User: The target is a nuclear pore complex subunit from Flavobacteriales, possibly one domain of it, and the binder is a nanobody. Residues are numbered straight along each chain as written.
Target: MQKLFIQGSKITPEISGDPESGQIQIIGRSIPENATGFYKPLLDWINSYKKEPNSKTQLSFHLDYLNSISQKIIYDILEQMVEVNSKSELIVLWKYDEDDEEILDEGKVFKSRFDLDFQLVEVPDN
Starting nanobody, the first reference: QVQLVESGGGLVQAGGSLRLSCAASGSIFKKVSMGWYRQAPGKQRELVAVITRRGRTFYADSVEGRSTISSDNAKNTVYLQLSSLKPEDTAVYYCNANRRSLGDGGLFGDYWGQGTQVTVSS

Structure prediction before any mutation:
Amino acid sequence: MQKLFIQGSKITPEISGDPESGQIQIIGRSIPENATGFYKPLLDWINSYKKEPNSKTQLSFHLDYLNSISQKIIYDILEQMVEVNSKSELIVLWKYDEDDEEILDEGKVFKSRFDLDFQLVEVPDN
Amino acid sequence: QVQLVESGGGLVQAGGSLRLSCAASGSIFKKVSMGWYRQAPGKQRELVAVITRRGRTFYADSVEGRSTISSDNAKNTVYLQLSSLKPEDTAVYYCNANRRSLGDGGLFGDYWGQGTQVTVSS
Repeated sequence: MQKLFIQGSKITPEISGDPESGQIQIIGRSIPENATGFYKPLLDWINSYKKEPNSKTQLSFHLDYLNSISQKIIYDILEQMVEVNSKSELIVLWKYDEDDEEILDEGKVFKSRFDLDFQLVEVPDN
Repeated sequence: QVQLVESGGGLVQAGGSLRLSCAASGSIFKKVSMGWYRQAPGKQRELVAVITRRGRTFYADSVEGRSTISSDNAKNTVYLQLSSLKPEDTAVYYCNANRRSLGDGGLFGDYWGQGTQVTVSS
């Protein structure tokens, strides 16, 4: 299974997935004008990955803004990752910058909706 | 519950300027990011600008350098200053707030205003 890399932009996150290390990262901001088209490669990749996941998987998010359709897509990602969790170890990291209550609150909502090892991780500024 | 009311639209000559306002009513204006979108006839609604709760701003390429988004928390109001207006800026402009952060019972979605028309004549 191949590695995934999607270069970030001013309005879309950088996305990486490595099936050999089990590391999946989504970093930046998410205000895509075509959210379905932008995220389709990641969703397709996860659909393949979840069939035979790494023994340990870490899914991490570090976003400074996300629009409502991006929130819905992250929910869909987490739903698919429930299958990964049923087959192997999964840790979800929701990273938020110091004092970013909006991103922290969004992480709390996702955490409350899923029976996953979902950790809210403060990243110090500076 | 949040209501968003836009104002400040109108007819303006090309090269002119307008300031749009979005007044938010309800108790949670400080807790959400606010944005401006626009929709021209026959086109999909598109992003114009966003201001986050922390005060970071993002602009669509089509308006970058010609627009400024700002907020006045004391008035629960977000502003969009448009300058160097072009006929292609003609659209209905909508104010937006992310509904999910407001906890109104929906899992995903936004609050939207009714819109304010901006018409740029040549």

Reply: Keep in mind that the structures and the verdicts on binding are all computed; no experiment stands behind them.

User: Take Ser33→Asp in CDR1 with Asn98→Asp and Ser101→Met in CDR3. How does that design fare?

Reply: It comes out ahead of the starting nanobody in the prediction and becomes the reference. Asn98 only grazes the target, whereas Asp98 hydrogen-bonds to both the side chain and the backbone of the target's Ser68. Met101 packs against Gln71, and its backbone bonds there too. Asp33 gives up Ser33's hydrogen bonds to Glu102 for one to Tyr65. A likely factor is that acidic Asp98 suits polar Ser68 well, but the whole pose shifts, so no single change can claim the credit.

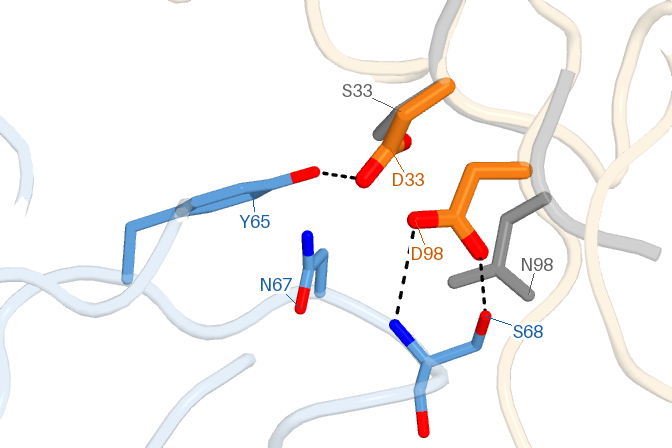
Asn98→Asp and Ser33→Asp near target Tyr65, Asn67 and Ser68, with the old side chains gray, the new ones orange, the target blue, and the old binder laid onto the new pose. Each close-up shows one of several predicted models, with close polar atoms joined by dashes; a bond that most other predictions lack is treated as absent in the text.

User: Next, Arg53→Tyr and Arg54→Gly in CDR2, plus Arg100→Tyr in CDR3?

Reply: That design falls far behind in the prediction, so the reference stays. Arg54 has a salt bridge with the target's Glu101, which Gly54 cannot make; only a backbone hydrogen bond to Glu102 appears. Arg100 pairs with Glu106 and bonds to the backbone of Leu66. Tyr100 keeps just a hydrogen bond to Glu106 and some packing. Position 53 hardly touches the target either way. The probable cost is the loss of positive charge facing acidic residues, though the changes at 54 and 100 can't be separated.

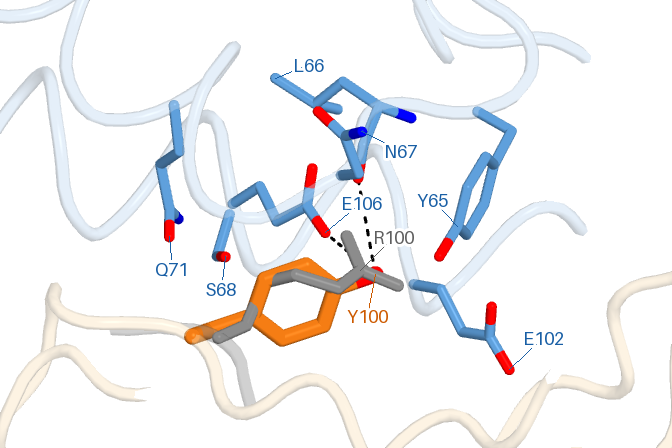
Arg100→Tyr beside target Tyr65, Leu66, Asn67, Ser68, Gln71, Glu102 and Glu106.

User: What about Thr52→Tyr and Phe58→Val in CDR2, with Gly109→Tyr in CDR3?

Reply: Far behind again, according to the prediction, and the reference is unchanged. Phe58 packs on the target's Arg29, Ile31 and Tyr65; Val58 only brushes Arg29. Tyr52 adds contact with Glu102 to the packing on Tyr65 that Thr52 already has, and Tyr109 gains little. Valine is probably too small to fill phenylalanine's place, although the larger Tyr52 may also disturb the fit.

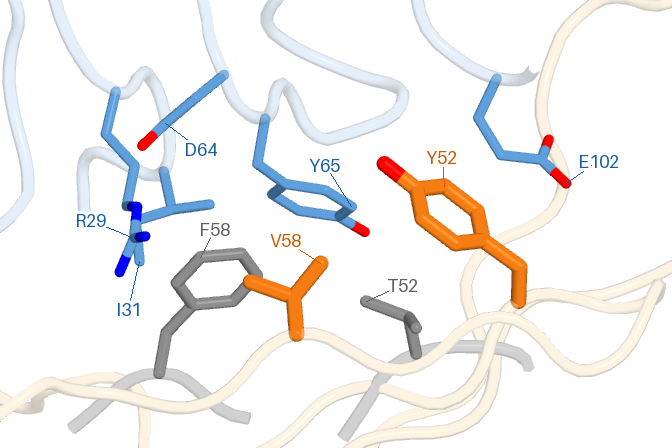
Thr52→Tyr and Phe58→Val near target Arg29, Ile31, Asp64, Tyr65 and Glu102.

User: And Asp33→Arg, Arg56→Ala, Arg100→Asn and Leu102→Arg together?

Reply: In the prediction this one ends up far behind, and the reference holds. In the reference, Asp33 bonds to the target's Tyr65, Arg56 forms salt bridges with Asp100 and Glu102, Arg100 pairs with Glu106, and Leu102 sits lightly near Val109. For the changed design the model can't place the binder with any confidence, so there are no new contacts to compare and no way to say which change does the harm.

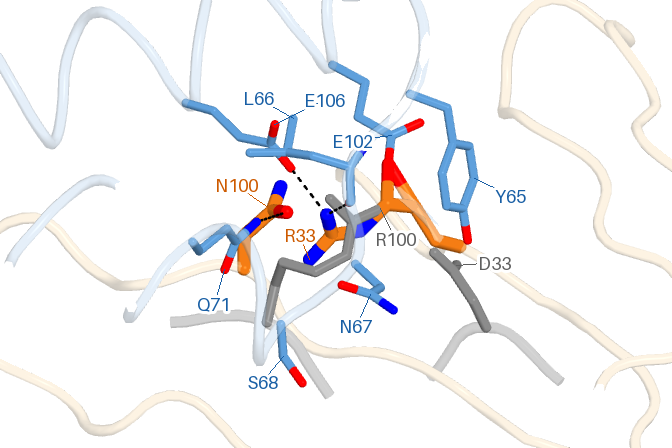
Arg100→Asn and Asp33→Arg, with target Tyr65, Leu66, Asn67, Ser68, Gln71, Glu102 and Glu106.

User: Now Phe58→Ile, Asp98→Gly, Arg99→His and Met101→Phe?

Reply: The prediction puts it far behind; the reference remains. Ile58 still packs on the target's Arg29, Ile31 and Tyr65. Gly98, however, loses every contact Asp98 has with Ser68, and Phe101 swaps its hold on Gln71 for packing on Val109. His99 adds only a faint touch. Glycine has no side chain to bond Ser68, which is a plausible part of the loss, but four changes arrive at once.

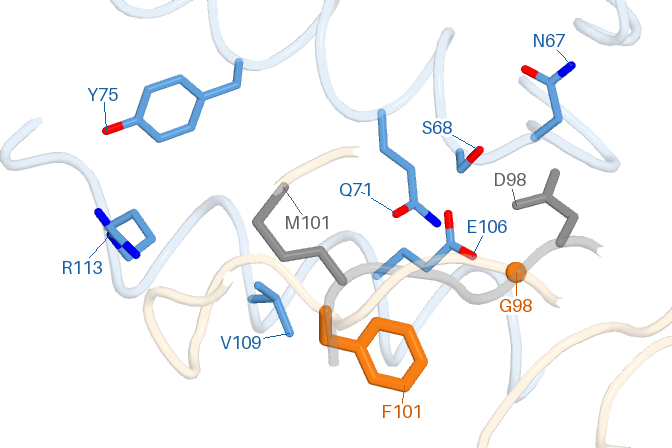
Met101→Phe and Asp98→Gly around target Asn67, Ser68, Gln71, Tyr75, Glu106, Val109 and Arg113.

User: Try Val50→Met in CDR2 with Arg100→Tyr and Met101→Asp in CDR3.

Reply: This design comes out behind in the prediction, so it isn't carried forward. Met50 packs more firmly than Val50 on the target's Ile31 and Tyr65. Against that, Tyr100 loses the salt bridge with Glu106 and the bond to Leu66's backbone, while Asp101 drops nearly all contact with Gln71. Uncharged tyrosine can't replace arginine's charge pairing, which may outweigh the better packing at 50.

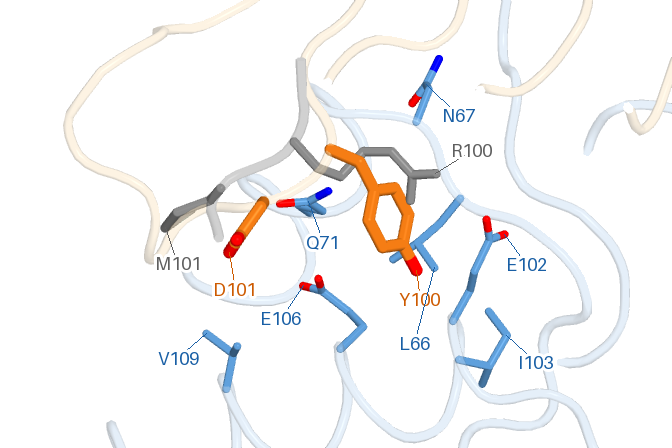
Arg100→Tyr and Met101→Asp near target Leu66, Asn67, Gln71, Glu102, Ile103, Glu106 and Val109.

User: How about Arg53→Leu, Arg56→Asn and Leu102→Phe?

Reply: It comes out level with the reference in the prediction, which therefore stays in place. Asn56 loses Arg56's salt bridges with the target's Asp100 and Glu102 and its bond to the backbone of Asp64. Leu53 gives up only a faint contact. Meanwhile Phe102 packs on Glu102, and Arg100 gains a salt bridge there while losing its bond to Leu66's backbone. Gains and losses may roughly cancel.

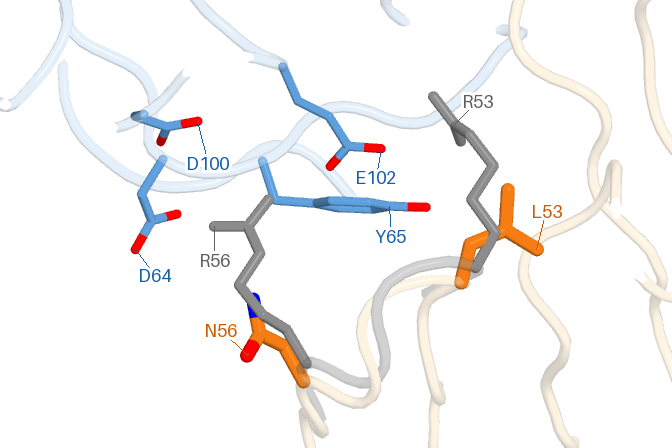
Arg56→Asn and Arg53→Leu near target Asp64, Tyr65, Asp100 and Glu102.

User: Three CDR3 changes next: Arg100→Lys, Leu102→Arg and Gly109→Ala.

Reply: Ahead, says the prediction, and this becomes the new reference. Lys100 keeps the salt bridge with the target's Glu106 and the hydrogen bond to Leu66's backbone, as its positive charge would allow. Arg102 only grazes Arg113, and Ala109 touches nothing. Unchanged Phe108 now packs on Ser68 and Gln71. These contacts show what is preserved better than they show why the design improves.

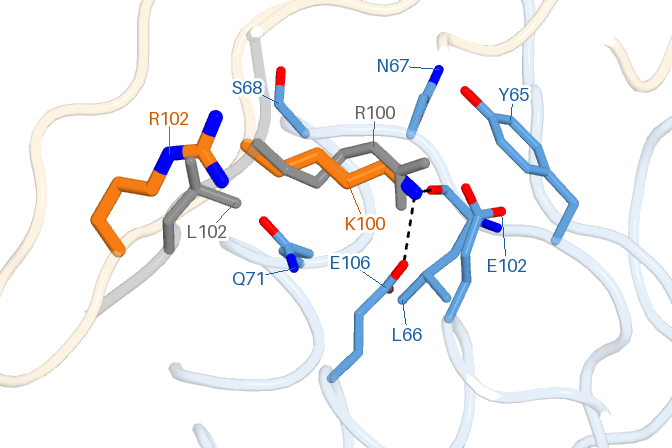
Arg100→Lys and Leu102→Arg near target Tyr65, Leu66, Asn67, Ser68, Gln71, Glu102 and Glu106.

User: From there, Val50→Ile, Arg54→Lys, Phe58→Asn and Lys100→Thr?

Reply: Far behind in the prediction; the reference stands. Ile50 adds packing on the target's Tyr65, and Lys54 keeps the salt bridge with Glu101. Asn58 hydrogen-bonds to Arg29 but loses Tyr65. Thr100 still bonds to Glu106, without the salt bridge or the bond to Leu66's backbone. Threonine is short and uncharged, a likely handicap here, though Asn58 may share the blame.

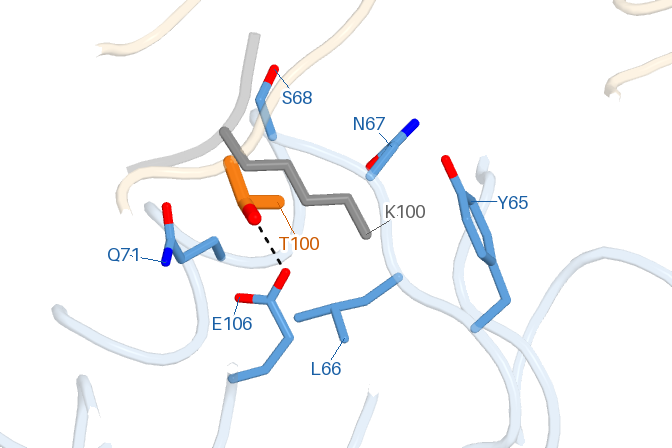
Lys100→Thr beside target Tyr65, Leu66, Asn67, Ser68, Gln71 and Glu106.

User: Then Arg99→Leu, Met101→Ala, Gly103→Ala and Phe108→Pro, all in CDR3?

Reply: The prediction sees no real difference, and the reference is kept. Ala101 loses Met101's packing on the target's Val109, Phe110 and Arg113 but retains the backbone hydrogen bond to Gln71, which doesn't rely on the side chain. Pro108 keeps only Lys72 of Phe108's three partners. Positions 99 and 103 stay marginal. As a set, these trimmed side chains seem to cost little.

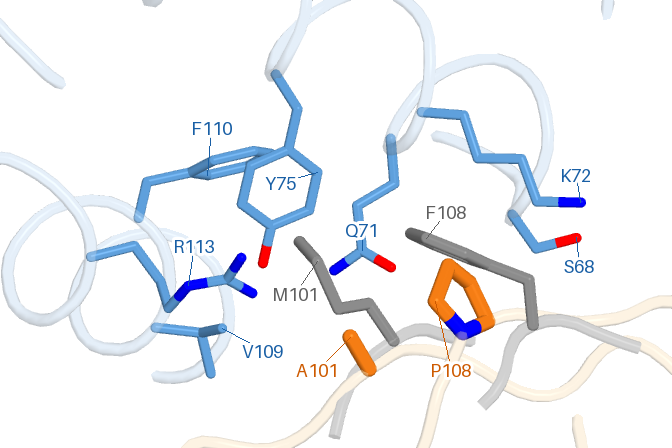
Met101→Ala and Phe108→Pro near target Ser68, Gln71, Lys72, Tyr75, Val109, Phe110 and Arg113.

User: And Arg54→Lys, Phe58→Asp, Asp104→Ser and Phe108→Tyr?

Reply: It drops far behind in the prediction, leaving the reference as it was. Lys54 matches Arg54's contacts, and Ser104 gains a backbone hydrogen bond to the target's Arg113. Tyr108 loses Gln71. Asp58 forms a salt bridge with Arg29 but abandons Ile31 and Tyr65, and nearby Leu47 and Val50 also lose Ile31. A charged side chain probably suits Arg29 yet makes a poor partner for greasy Ile31.

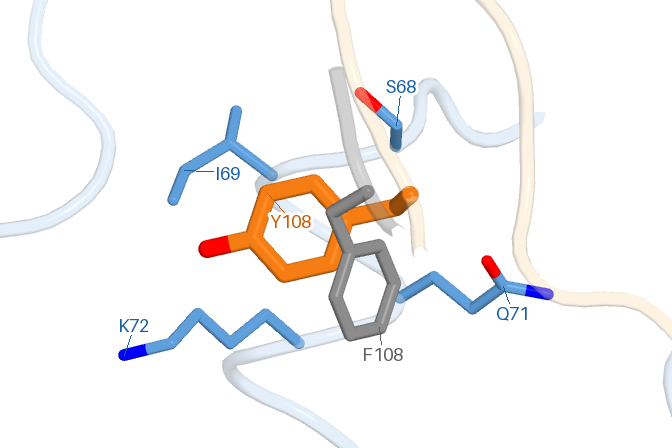
Phe108→Tyr near target Ser68, Ile69, Gln71 and Lys72.

User: Consider Thr52→Ser, Arg56→Lys, Phe108→Leu and Asp110→Asn.

Reply: This design comes out ahead in the prediction and takes over as the reference. Ser52 hydrogen-bonds to the target's Glu102, where Thr52 packs on Tyr65. Lys56 keeps the salt bridge with Asp100 and the bond to Asp64's backbone, without Arg56's crowding against like-charged Arg29. Leu108 packs only on Lys72, and Asn110 is as marginal as Asp110. Easing that repulsion may help, but the four changes aren't tested apart.

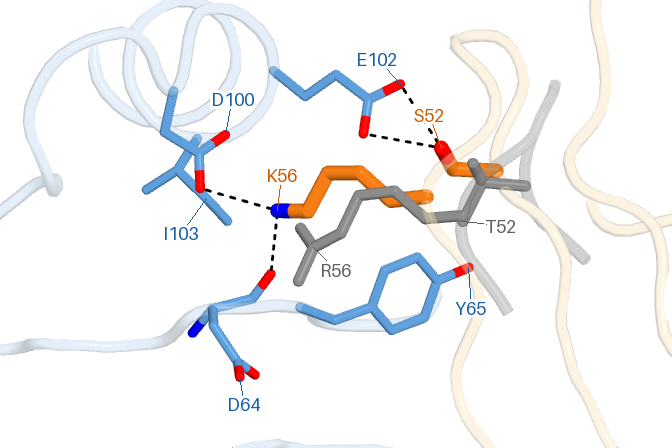
Arg56→Lys and Thr52→Ser near target Asp64, Tyr65, Asp100, Glu102 and Ile103.

User: What do Ser52→Ala, Asp98→Glu and Gly105→Ser do to it?

Reply: They leave it behind in the prediction, so the reference stays. Glu98 reproduces Asp98's listed contacts with the target's Ser68, and Ser105 merely grazes Arg113. Ala52 loses the hydrogen bond to Glu102, since its side chain has no polar group. That is the clearest loss, though Asp33 also ends up close to like-charged Glu102.

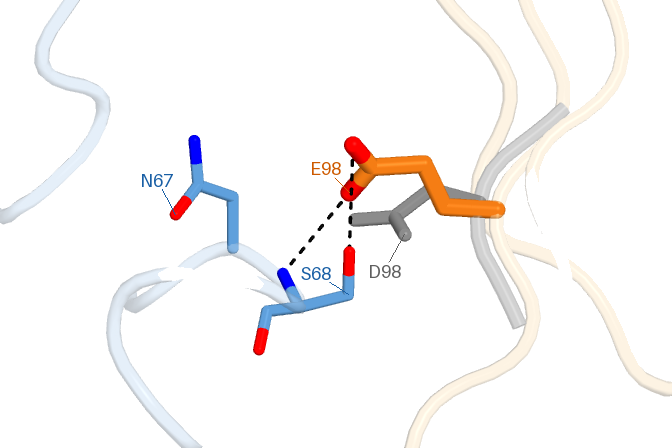
Asp98→Glu near target Asn67 and Ser68.

User: Ser52→Asn, Lys56→Arg, Asp98→Asn and Lys100→Arg?

Reply: Far behind, by the prediction, with the reference unchanged. Arg100 adds a salt bridge with the target's Glu102, and Arg56 adds one with Asp64 but again crowds Arg29. Asn52 loses the bond to Glu102. Asn98 still bonds to Ser68's backbone, no longer to its side chain. With charge pairs gained as well as bonds lost, the contacts don't account for so large a drop.

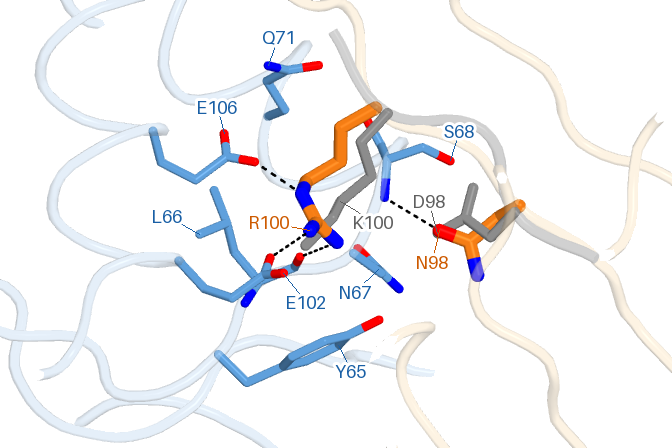
Lys100→Arg and Asp98→Asn near target Tyr65, Leu66, Asn67, Ser68, Gln71, Glu102 and Glu106.

User: And Phe58→Asn, Leu108→Phe and Asn110→Ala?

Reply: Behind in the prediction, and the reference is retained. Asn58 gains a hydrogen bond to the target's Arg29 and touches Ile31, but loses Asp64 and Tyr65. Phe108 adds packing on Ser68, while Ala110 remains marginal. Small, polar asparagine probably can't replace phenylalanine's broad packing.

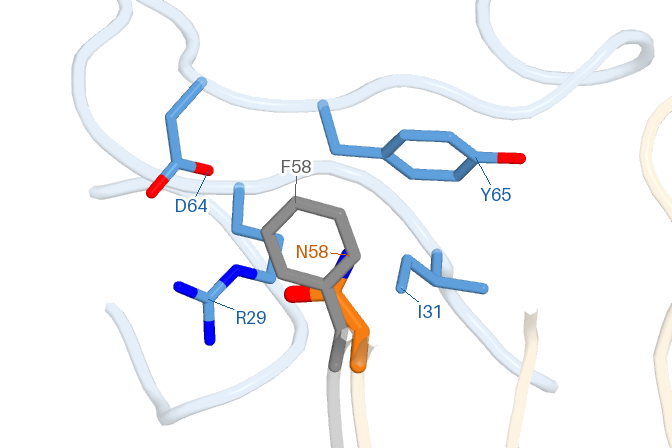
Phe58→Asn near target Arg29, Ile31, Asp64 and Tyr65.

User: Which design is best overall?

Reply: The one with Ser52, Lys56, Leu108 and Asn110, which is the current reference. It comes out far ahead of the starting nanobody in the prediction, with a confidently modelled interface.
Best design: QVQLVESGGGLVQAGGSLRLSCAASGSIFKKVDMGWYRQAPGKQRELVAVISRRGKTFYADSVEGRSTISSDNAKNTVYLQLSSLKPEDTAVYYCNADRKMRGDGGLLANYWGQGTQVTVSS

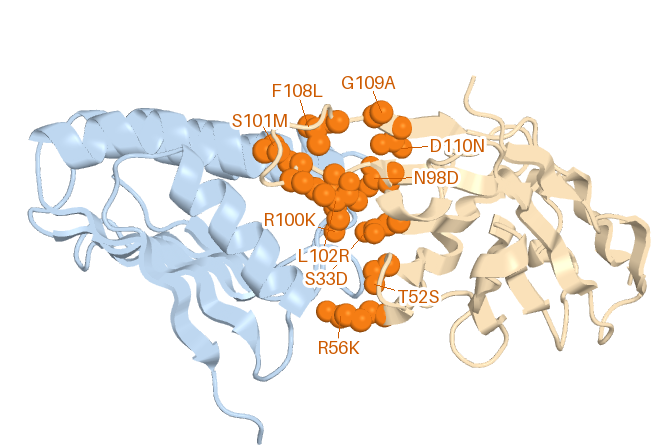
The whole complex of the best design, target pale blue and binder pale orange, with side chains that differ from the start as orange spheres.

User: So what does this target want from a binder?

Reply: The predictions favor positive charge facing its acidic patches. Position 100 wants Lys or Arg for Glu106 and Leu66's backbone; Tyr, Asn and Thr all appear in designs that fall behind. Position 54 wants Arg or Lys for Glu101. Position 56 suits Lys, reaching Asp100, but is more forgiving, since a design with Asn there comes out level.

Position 58 favors Phe, packed on Arg29 and Tyr65. Val, Ile, Asn and Asp all sit in designs that fall behind, always alongside other changes. Leu47 and Val50 support it with greasy contact at Ile31.

Polar contacts complete the surface: Asp98 with Ser68, Asp33 with Tyr65, and small Ser52 with Glu102. At 101, the backbone bond to Gln71 seems to matter more than side-chain size, as Ala is tolerated, and 108 accepts Leu, Phe or Pro.

Best avoided, then, are losing the positive charge at 100, replacing Phe58, and stripping the side chain from 98. Because changes came in groups, these are leanings rather than proven rules.